# Designing a minibinder against a Neisseria weixii protein

The target is the Factor H binding protein-like C-terminal domain-containing protein from Neisseria weixii.

Target sequence: MVTAPGFKENLDAEDVSFDTVRGYATQNLPSGGKFNYVGEALSQDQTGRLNYTVDFAAKTGSGFISDIAGGISLNEGRIGAMSHTNPDNTSISGYGISSTAHSNNGLSSTYKLGFFGPEADEIVGVVTSDHGDVGFGGKKQ

Starting binder: QKDLFEIFAEKFLKIQLKSIKKKFGEEGEKLLEEKFEELMKNPEVSSLDVIRFFKNFIELPKELS

Predicted structure:
């Protein structure tokens, strides 16, 4: 029953390096505040820039990816629980946002992102469409 | 075993595999997968490190095709 709390126990170890943040899905989101995440995006043949804003009080986020597909709007979505079950039936959980997206060239799509780090330090996500996917990541400013 | 970060990072890998296989064949595809696995063994890798790793493959010189 202690699968999610195991990430918090890493913070109690006297020599735990902050690199545990990489695999550490955020378990305790900030209670409030509006934060901008800035980073980068990539498709099969283009690179772009991510700008994503999260309001932890309202529990919403939205953003934009520039320079790919003429620009991709990441429509507003709500923060919710996110999980994955590994092939050995262990599961991991965290928080993320899923919503619709659309490009300036008219393509409709969806996106999903997760929060990582002890204070939701980073986001990592993917825009999924029939014409190809766009990966993105960013750090809280 | 995979964490949530690695699941997203593997989606980044899939984005690039199609392009690399087209440009460099199966040997390029295998090299990319090997380098990705090597990258992901580093516990300090951030989301931006993963993205920058893949951006290098998008910007490969034409002369390697």
């Amino acid at each position: 029953m202690v699968t999610a709390p195991g990430f918090k126990e890493n913070l109690d170890a006297e020599d735990v390096s902050f690199d545990t943040v990489r695999g550490y899905a955020t378990q305790n989101l900030p209670s409030g505040g509006k934060f901008n995440y800035v980073g980068e995006a990539l498709s099969q043949d283009q690179t772009g820039r991510l700008n994503y804003t999260v309001d932890f009080a309202a529990k919403t986020g939205s953003g934009f990816i520039s320079d790919i597909a003429g620009g991709i709007s990441l429509n507003e979505g709500r923060i919710g629980a996110m999980s994955h079950t590994n092939p050995d039936n262990t599961s991991i959980s965290g928080y993320g946002i899923s919503s619709t997206a659309h490009s300036n060239n008219g393509l409709s799509s969806t996106y999903k992102l997760g929060f990582f780090g002890p204070e939701a330090d980073e986001i990592v996500g993917v825009v999924t469409s029939d014409h190809g996917d766009v990966g993105f990541g960013g750090k809280k400013q | 075993q995979k964490d949530l970060f690695e699941i997203f990072a593997e989606k980044f890998l899939k984005i690039q595999l199609k392009s690399i296989k087209k440009k460099f064949g199966e040997e390029g595809e295998k090299l990319l997968e090997e380098k990705f696995e090597e990258l992901m063994k580093n516990p300090e890798v951030s989301s931006l490190d993963v993205i920058r790793f893949f951006k290098n493959f998008i910007e490969l010189p034409k002369e390697l095709s």

All structures and binding effects here are computed predictions, not experimental findings.

## Step 1: Q to D at position 1, F to I at position 12

Is this binder variant affinity-enhancing, affinity-reducing, or neutral?

Prediction: Affinity-enhancing, and it becomes the working design. In the binder's first helix, I12 gives up target V124, V126 and F136, keeps G135 and gains L42. Binder D1 retains glutamine's contacts but sits near the like-charged target D88. Isoleucine may fit better, though neither replacement is tested alone.

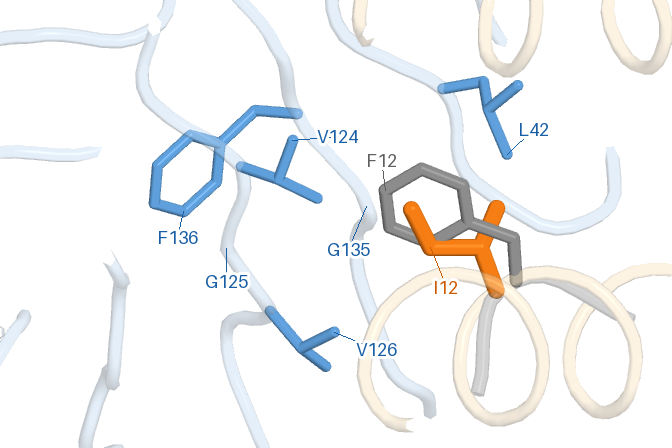
F to I at position 12 near target L42, V124 and G135, with the old side chain gray, the new orange and target residues blue. Dashes in these pictures mark polar contacts in a single prediction; the text counts only contacts that most of the models share.

## Step 2: D to Q at position 1, Q to F at position 16, S to D at position 19

Do these replacements help, hurt, or make no difference?

Prediction: Little difference, so the working design stays. Binder F16 lies against target L42, S43 and Q44 but cannot make glutamine's hydrogen bond to the S43 backbone. Binder positions 1 and 19 loosen their contacts, and the pose shifts. Added packing may offset these losses.

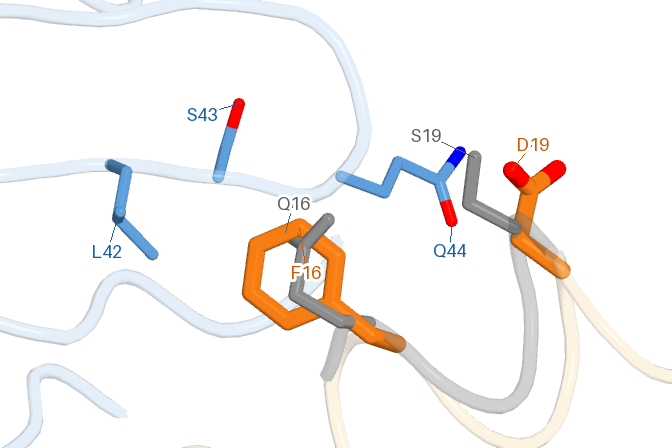
Q to F at position 16 and S to D at position 19, near target L42, S43 and Q44.

## Step 3: N to R at position 56

Is this replacement deleterious to binding?

Prediction: No; it is advantageous, and is kept. In the binder's third helix, N56 has no lasting target contact. Arginine hydrogen-bonds to the backbone of target N10 and A13, probably thanks to its longer reach. Binder I20 and F24 also gain contact with target F7.

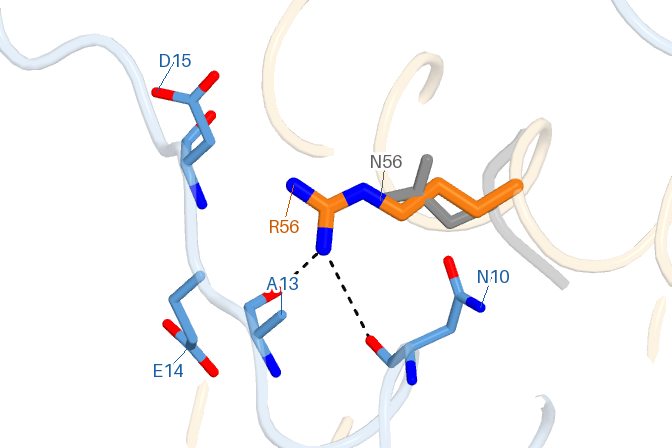
N to R at position 56 near target N10, A13 and D15, with the old binder overlaid on the new pose.

## Step 4: I to V at position 12, L to F at position 31

Would you class this variant as affinity-enhancing, affinity-reducing, or neutral?

Prediction: Strongly affinity-reducing, so it is dropped. The shorter binder V12 keeps target L42 but loses G135. Binder F31 adds target K8 to its contacts with F7 and L11, while binder K35 trades target L11 for a salt bridge with D12. A cavity at 12 or crowding at 31 could be responsible.

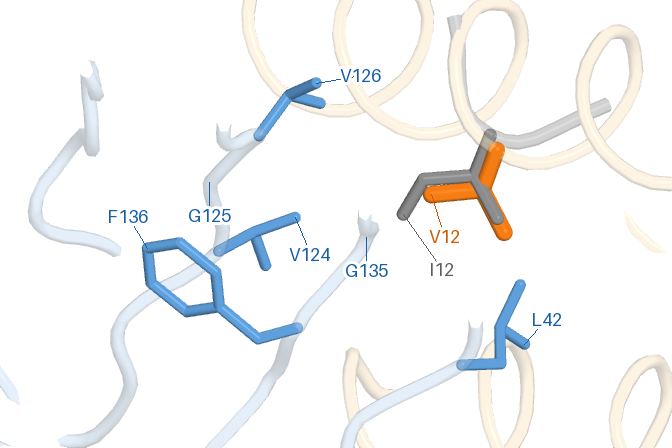
I to V at position 12, near target L42 and G135.

## Step 5: E to K at position 44, S to A at position 47

How would you rate this pair: helps, hurts, or neutral?

Prediction: Neutral, and the working design is unchanged. Binder K44 rests on target F18, which glutamate only grazes. Without a hydroxyl, binder A47 loses side-chain hydrogen bonds to target E122 and I123, but keeps its backbone bond to E122. Gains and losses may cancel.

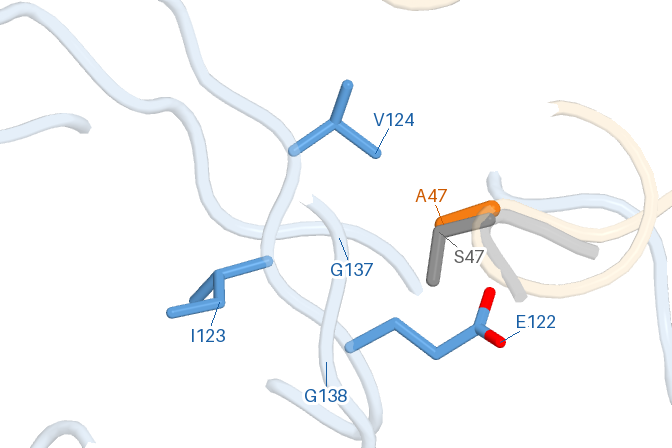
S to A at position 47, near target E122, I123 and V124.

## Step 6: D to P at position 3, E to F at position 6, K to R at position 18

Are these replacements deleterious to binding?

Prediction: Yes, severely, and none is kept. Proline cannot form binder D3's salt bridge with target R22, whereas binder E6 and K18 have little contact to lose. That makes position 3 a suspect, but the modelled complex is too uncertain to interpret.

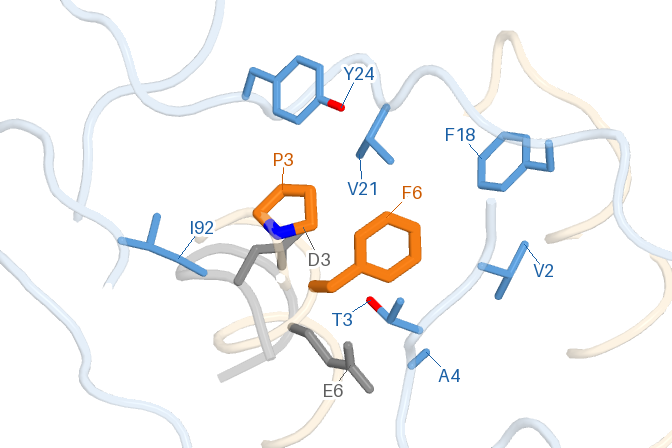
D to P at position 3 and E to F at position 6, with target F18, V21 and Y24.

## Step 7: K to R at position 2, F to M at position 5, E to M at position 27

Does this variant enhance affinity, reduce it, or leave it alone?

Prediction: It reduces affinity sharply and is discarded. Binder R2 loses the backbone hydrogen bond to target N86. Binder M5 keeps target F116 and V124 but loses G23, while binder M27 gains target M1. Flexible methionine may replace a flat ring poorly, though the three effects cannot be separated.

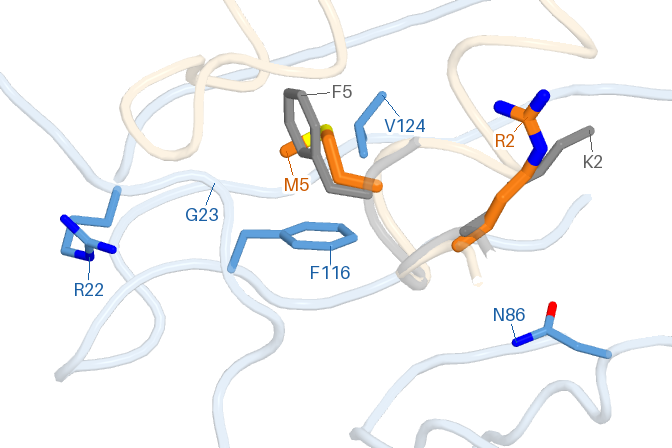
F to M at position 5 and K to R at position 2, near target G23, N86 and F116.

## Step 8: S to P at position 19, E to K at position 44, S to A at position 47

Does this combination help, hurt, or come out neutral?

Prediction: It helps, and all three enter the working design. Binder K44 again meets target F18, now joined by binder V45. Only proline distinguishes this variant from step 5, so it tips the balance here. Like serine, it touches target Q44, which binder I15 now reaches too. Its rigid ring may reshape the first helix favorably.

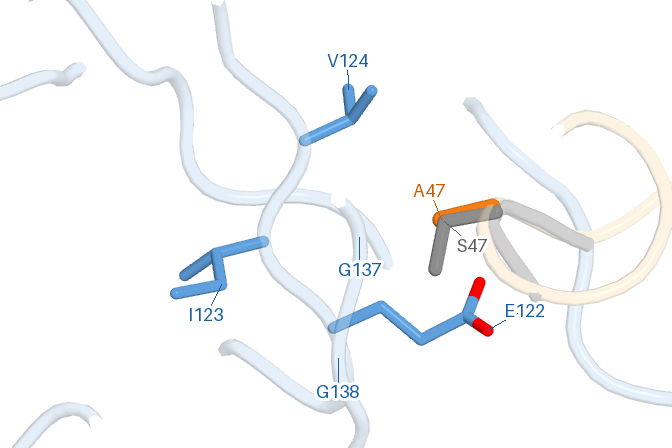
S to A at position 47, beside target E122, I123 and V124.

## Step 9: N to I at position 42, A to H at position 47

Is this pair deleterious to binding?

Prediction: Yes, highly, so the working design stands. Beforehand, binder N42 touches target F18 and binder A47 sits against target E122; afterward, no reliable arrangement emerges. Histidine may be too bulky where serine and alanine fit, but position 42 could also matter.

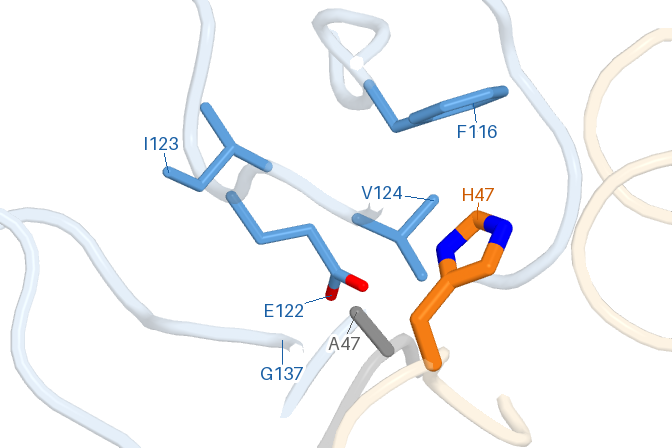
A to H at position 47, with target F116, E122 and V124.

## Step 10: I to Q at position 58

Is this variant affinity-enhancing, affinity-reducing, or neutral?

Prediction: Affinity-reducing, so isoleucine stays. Glutamine trades packing against target D45 and T47 for hydrogen bonds to the S43 and Q44 backbone. Binder I12 and I15 both lose target L42. The new bonds, which compete with water, apparently do not repay the lost packing.

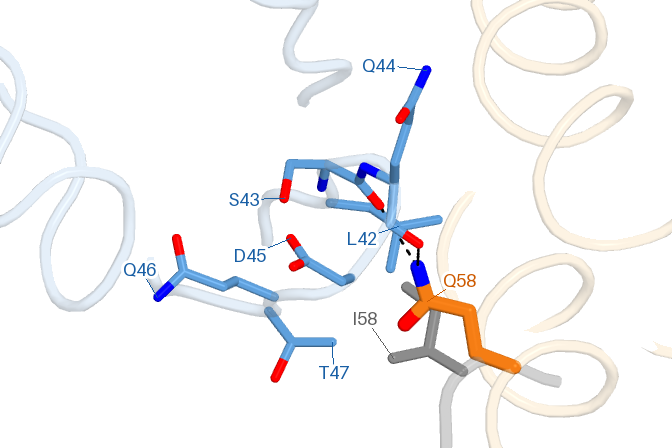
I to Q at position 58, near target S43, Q44, D45 and T47.

## Step 11: D to I at position 1, R to I at position 56

How do these isoleucines rate: helpful, harmful, or neutral?

Prediction: Very harmful, and both are dropped. Binder I1 removes the like-charge pairing with target D88. However, binder I56 loses arginine's contact with target N10 and the salt bridge it now makes with D15. Given step 3, position 56 is the likelier cause.

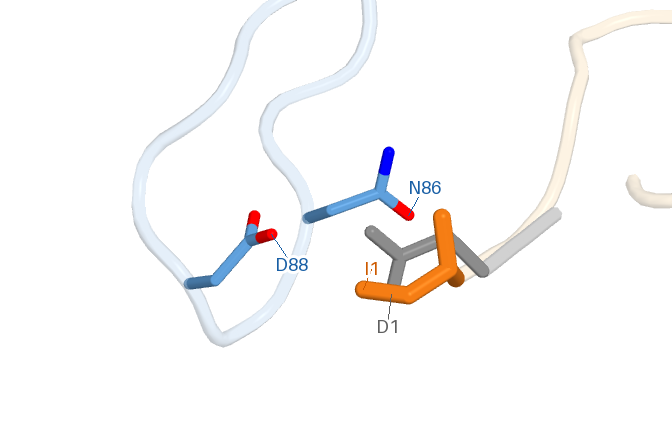
D to I at position 1 near target N86 and D88, with the old binder overlaid on the new pose.

## Step 12: L to A at position 4, P to I at position 19

Are these replacements deleterious to binding?

Prediction: Yes, greatly, and neither is kept. Binder L4 nestles among target A25, I92, S93 and F116, a largely hydrophobic patch that alanine probably underfills. The proline beside target Q44 also disappears. The variant cannot be placed reliably, so the cause remains uncertain.

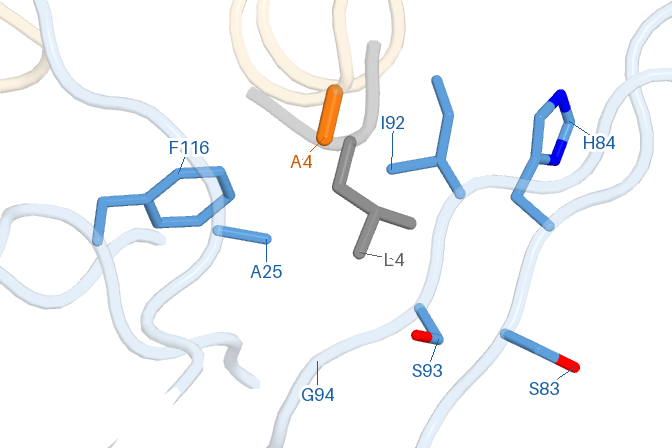
L to A at position 4, with target A25, I92, S93 and F116.

## Step 13: N to H at position 42, S to G at position 46

Would you call this variant affinity-enhancing, affinity-reducing, or neutral?

Prediction: Affinity-enhancing, and it becomes the working design. Binder H42 keeps the contact with target F18. Binder G46 loses serine's hydrogen bond to target E122 and only brushes the surface. The contacts do not explain the gain, though glycine may let the loop settle more easily.

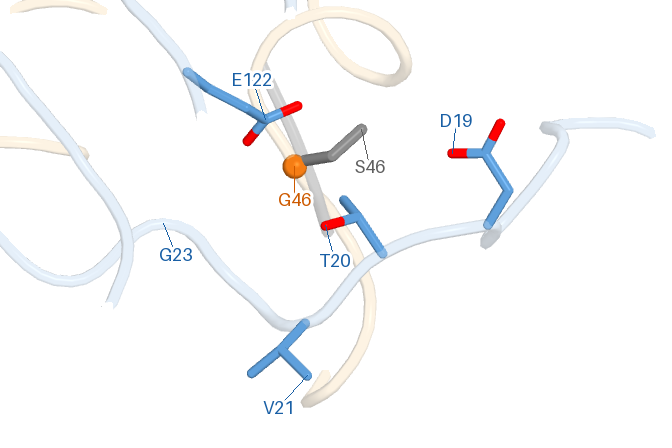
S to G at position 46, near target T20, V21, G23 and E122.

## Step 14: I to F at position 7, H to Y at position 42

Do these replacements help, hurt, or change nothing?

Prediction: They hurt badly and are discarded. Binder positions 7 and 42 keep their respective partners, target H84 and F18. Elsewhere, binder L4 loses target S93 and binder F5 loses target R22. Either larger side chain might nudge the first helix out of place.

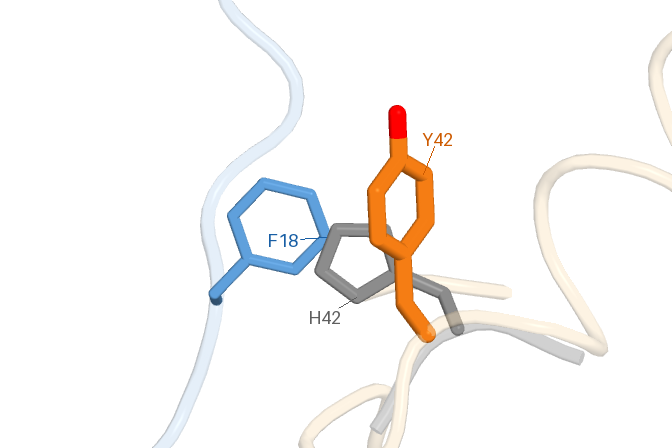
H to Y at position 42, beside target F18.

## Step 15: I to V at position 7, I to M at position 15

Is this pair deleterious to binding?

Prediction: Yes, so both isoleucines stay. Binder V7 still touches target H84. Binder M15 keeps target L42, D133 and V134 but loses S43 and Q44, and binder Q16 loses its hydrogen bond to target Q44. Branched isoleucine may support this target loop better, though valine could share the blame.

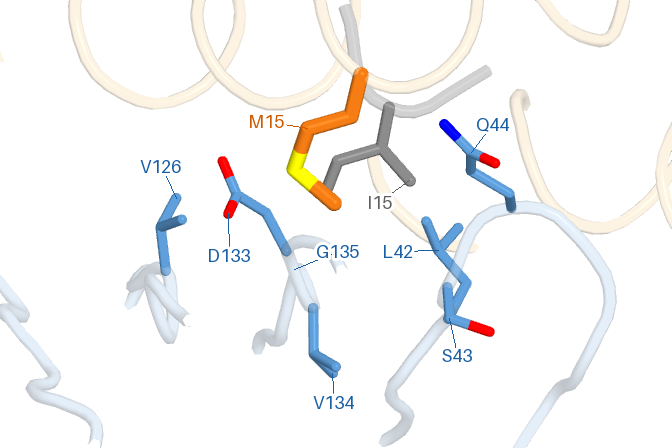
I to M at position 15, near target L42, S43, Q44 and V134.

## Step 16: K to E at position 55, R to F at position 56

Is this variant affinity-enhancing, affinity-reducing, or neutral?

Prediction: Strongly affinity-reducing, so it is dropped. Binder E55 turns a salt bridge with target E40 into a like-charge encounter. Binder F56 still touches target N10 but loses the hydrogen bond there and the salt bridge with target D15. Both replacements probably suit these acidic partners poorly.

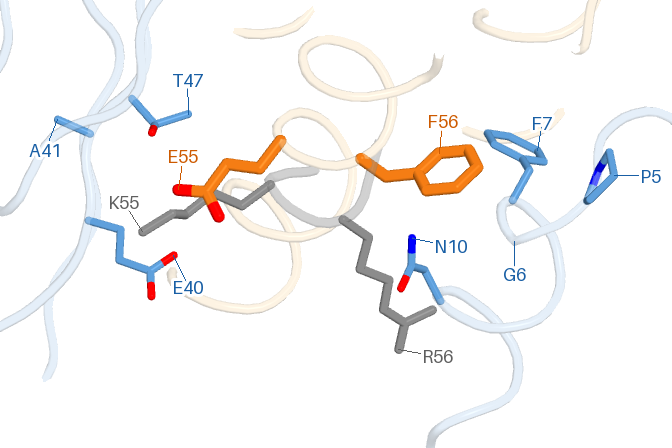
K to E at position 55 and R to F at position 56, near target N10, E40 and T47.

## What the predictions favor

The best design combines steps 1, 3, 8 and 13. It is predicted to be far better than the start, with a confidently modelled interface.

Final binder: DKDLFEIFAEKILKIQLKPIKKKFGEEGEKLLEEKFEELMKHPKVGALDVIRFFKRFIELPKELS

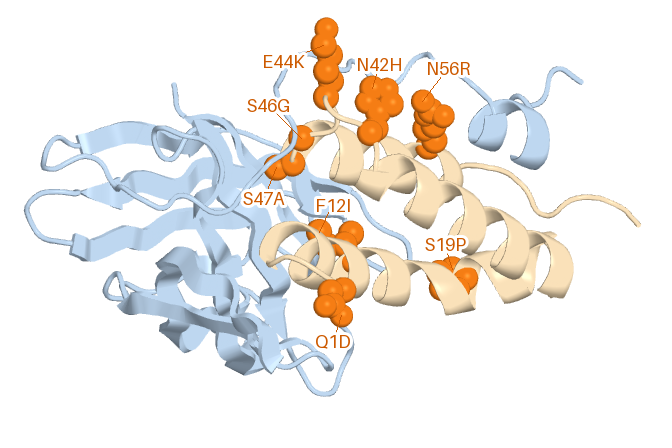
The final complex, with the target pale blue, the binder pale orange and side chains that differ from the start as orange spheres.

The predictions favor a closely fitted hydrophobic face on the binder's first helix. Binder L4, F5 and the untested F8 gather around target F116, while binder I12 and I15 meet target L42, and binder P19 sits by target Q44. In the third helix, they favor positive side chains at 52, 55 and 56, facing target E40 and D15, and nonpolar isoleucine at 58. Binder R56, P19 and I58 have the most direct support.

Between the second and third helices, the favored binder has histidine at 42 against target F18 and small residues at 46 and 47 near target E122. The grouped replacements suggest avoiding smaller side chains at binder positions 4 and 12, methionine at 5 and 15, added bulk at 7, 31, 42 and 47, and loss of the salt bridges at 3, 55 and 56.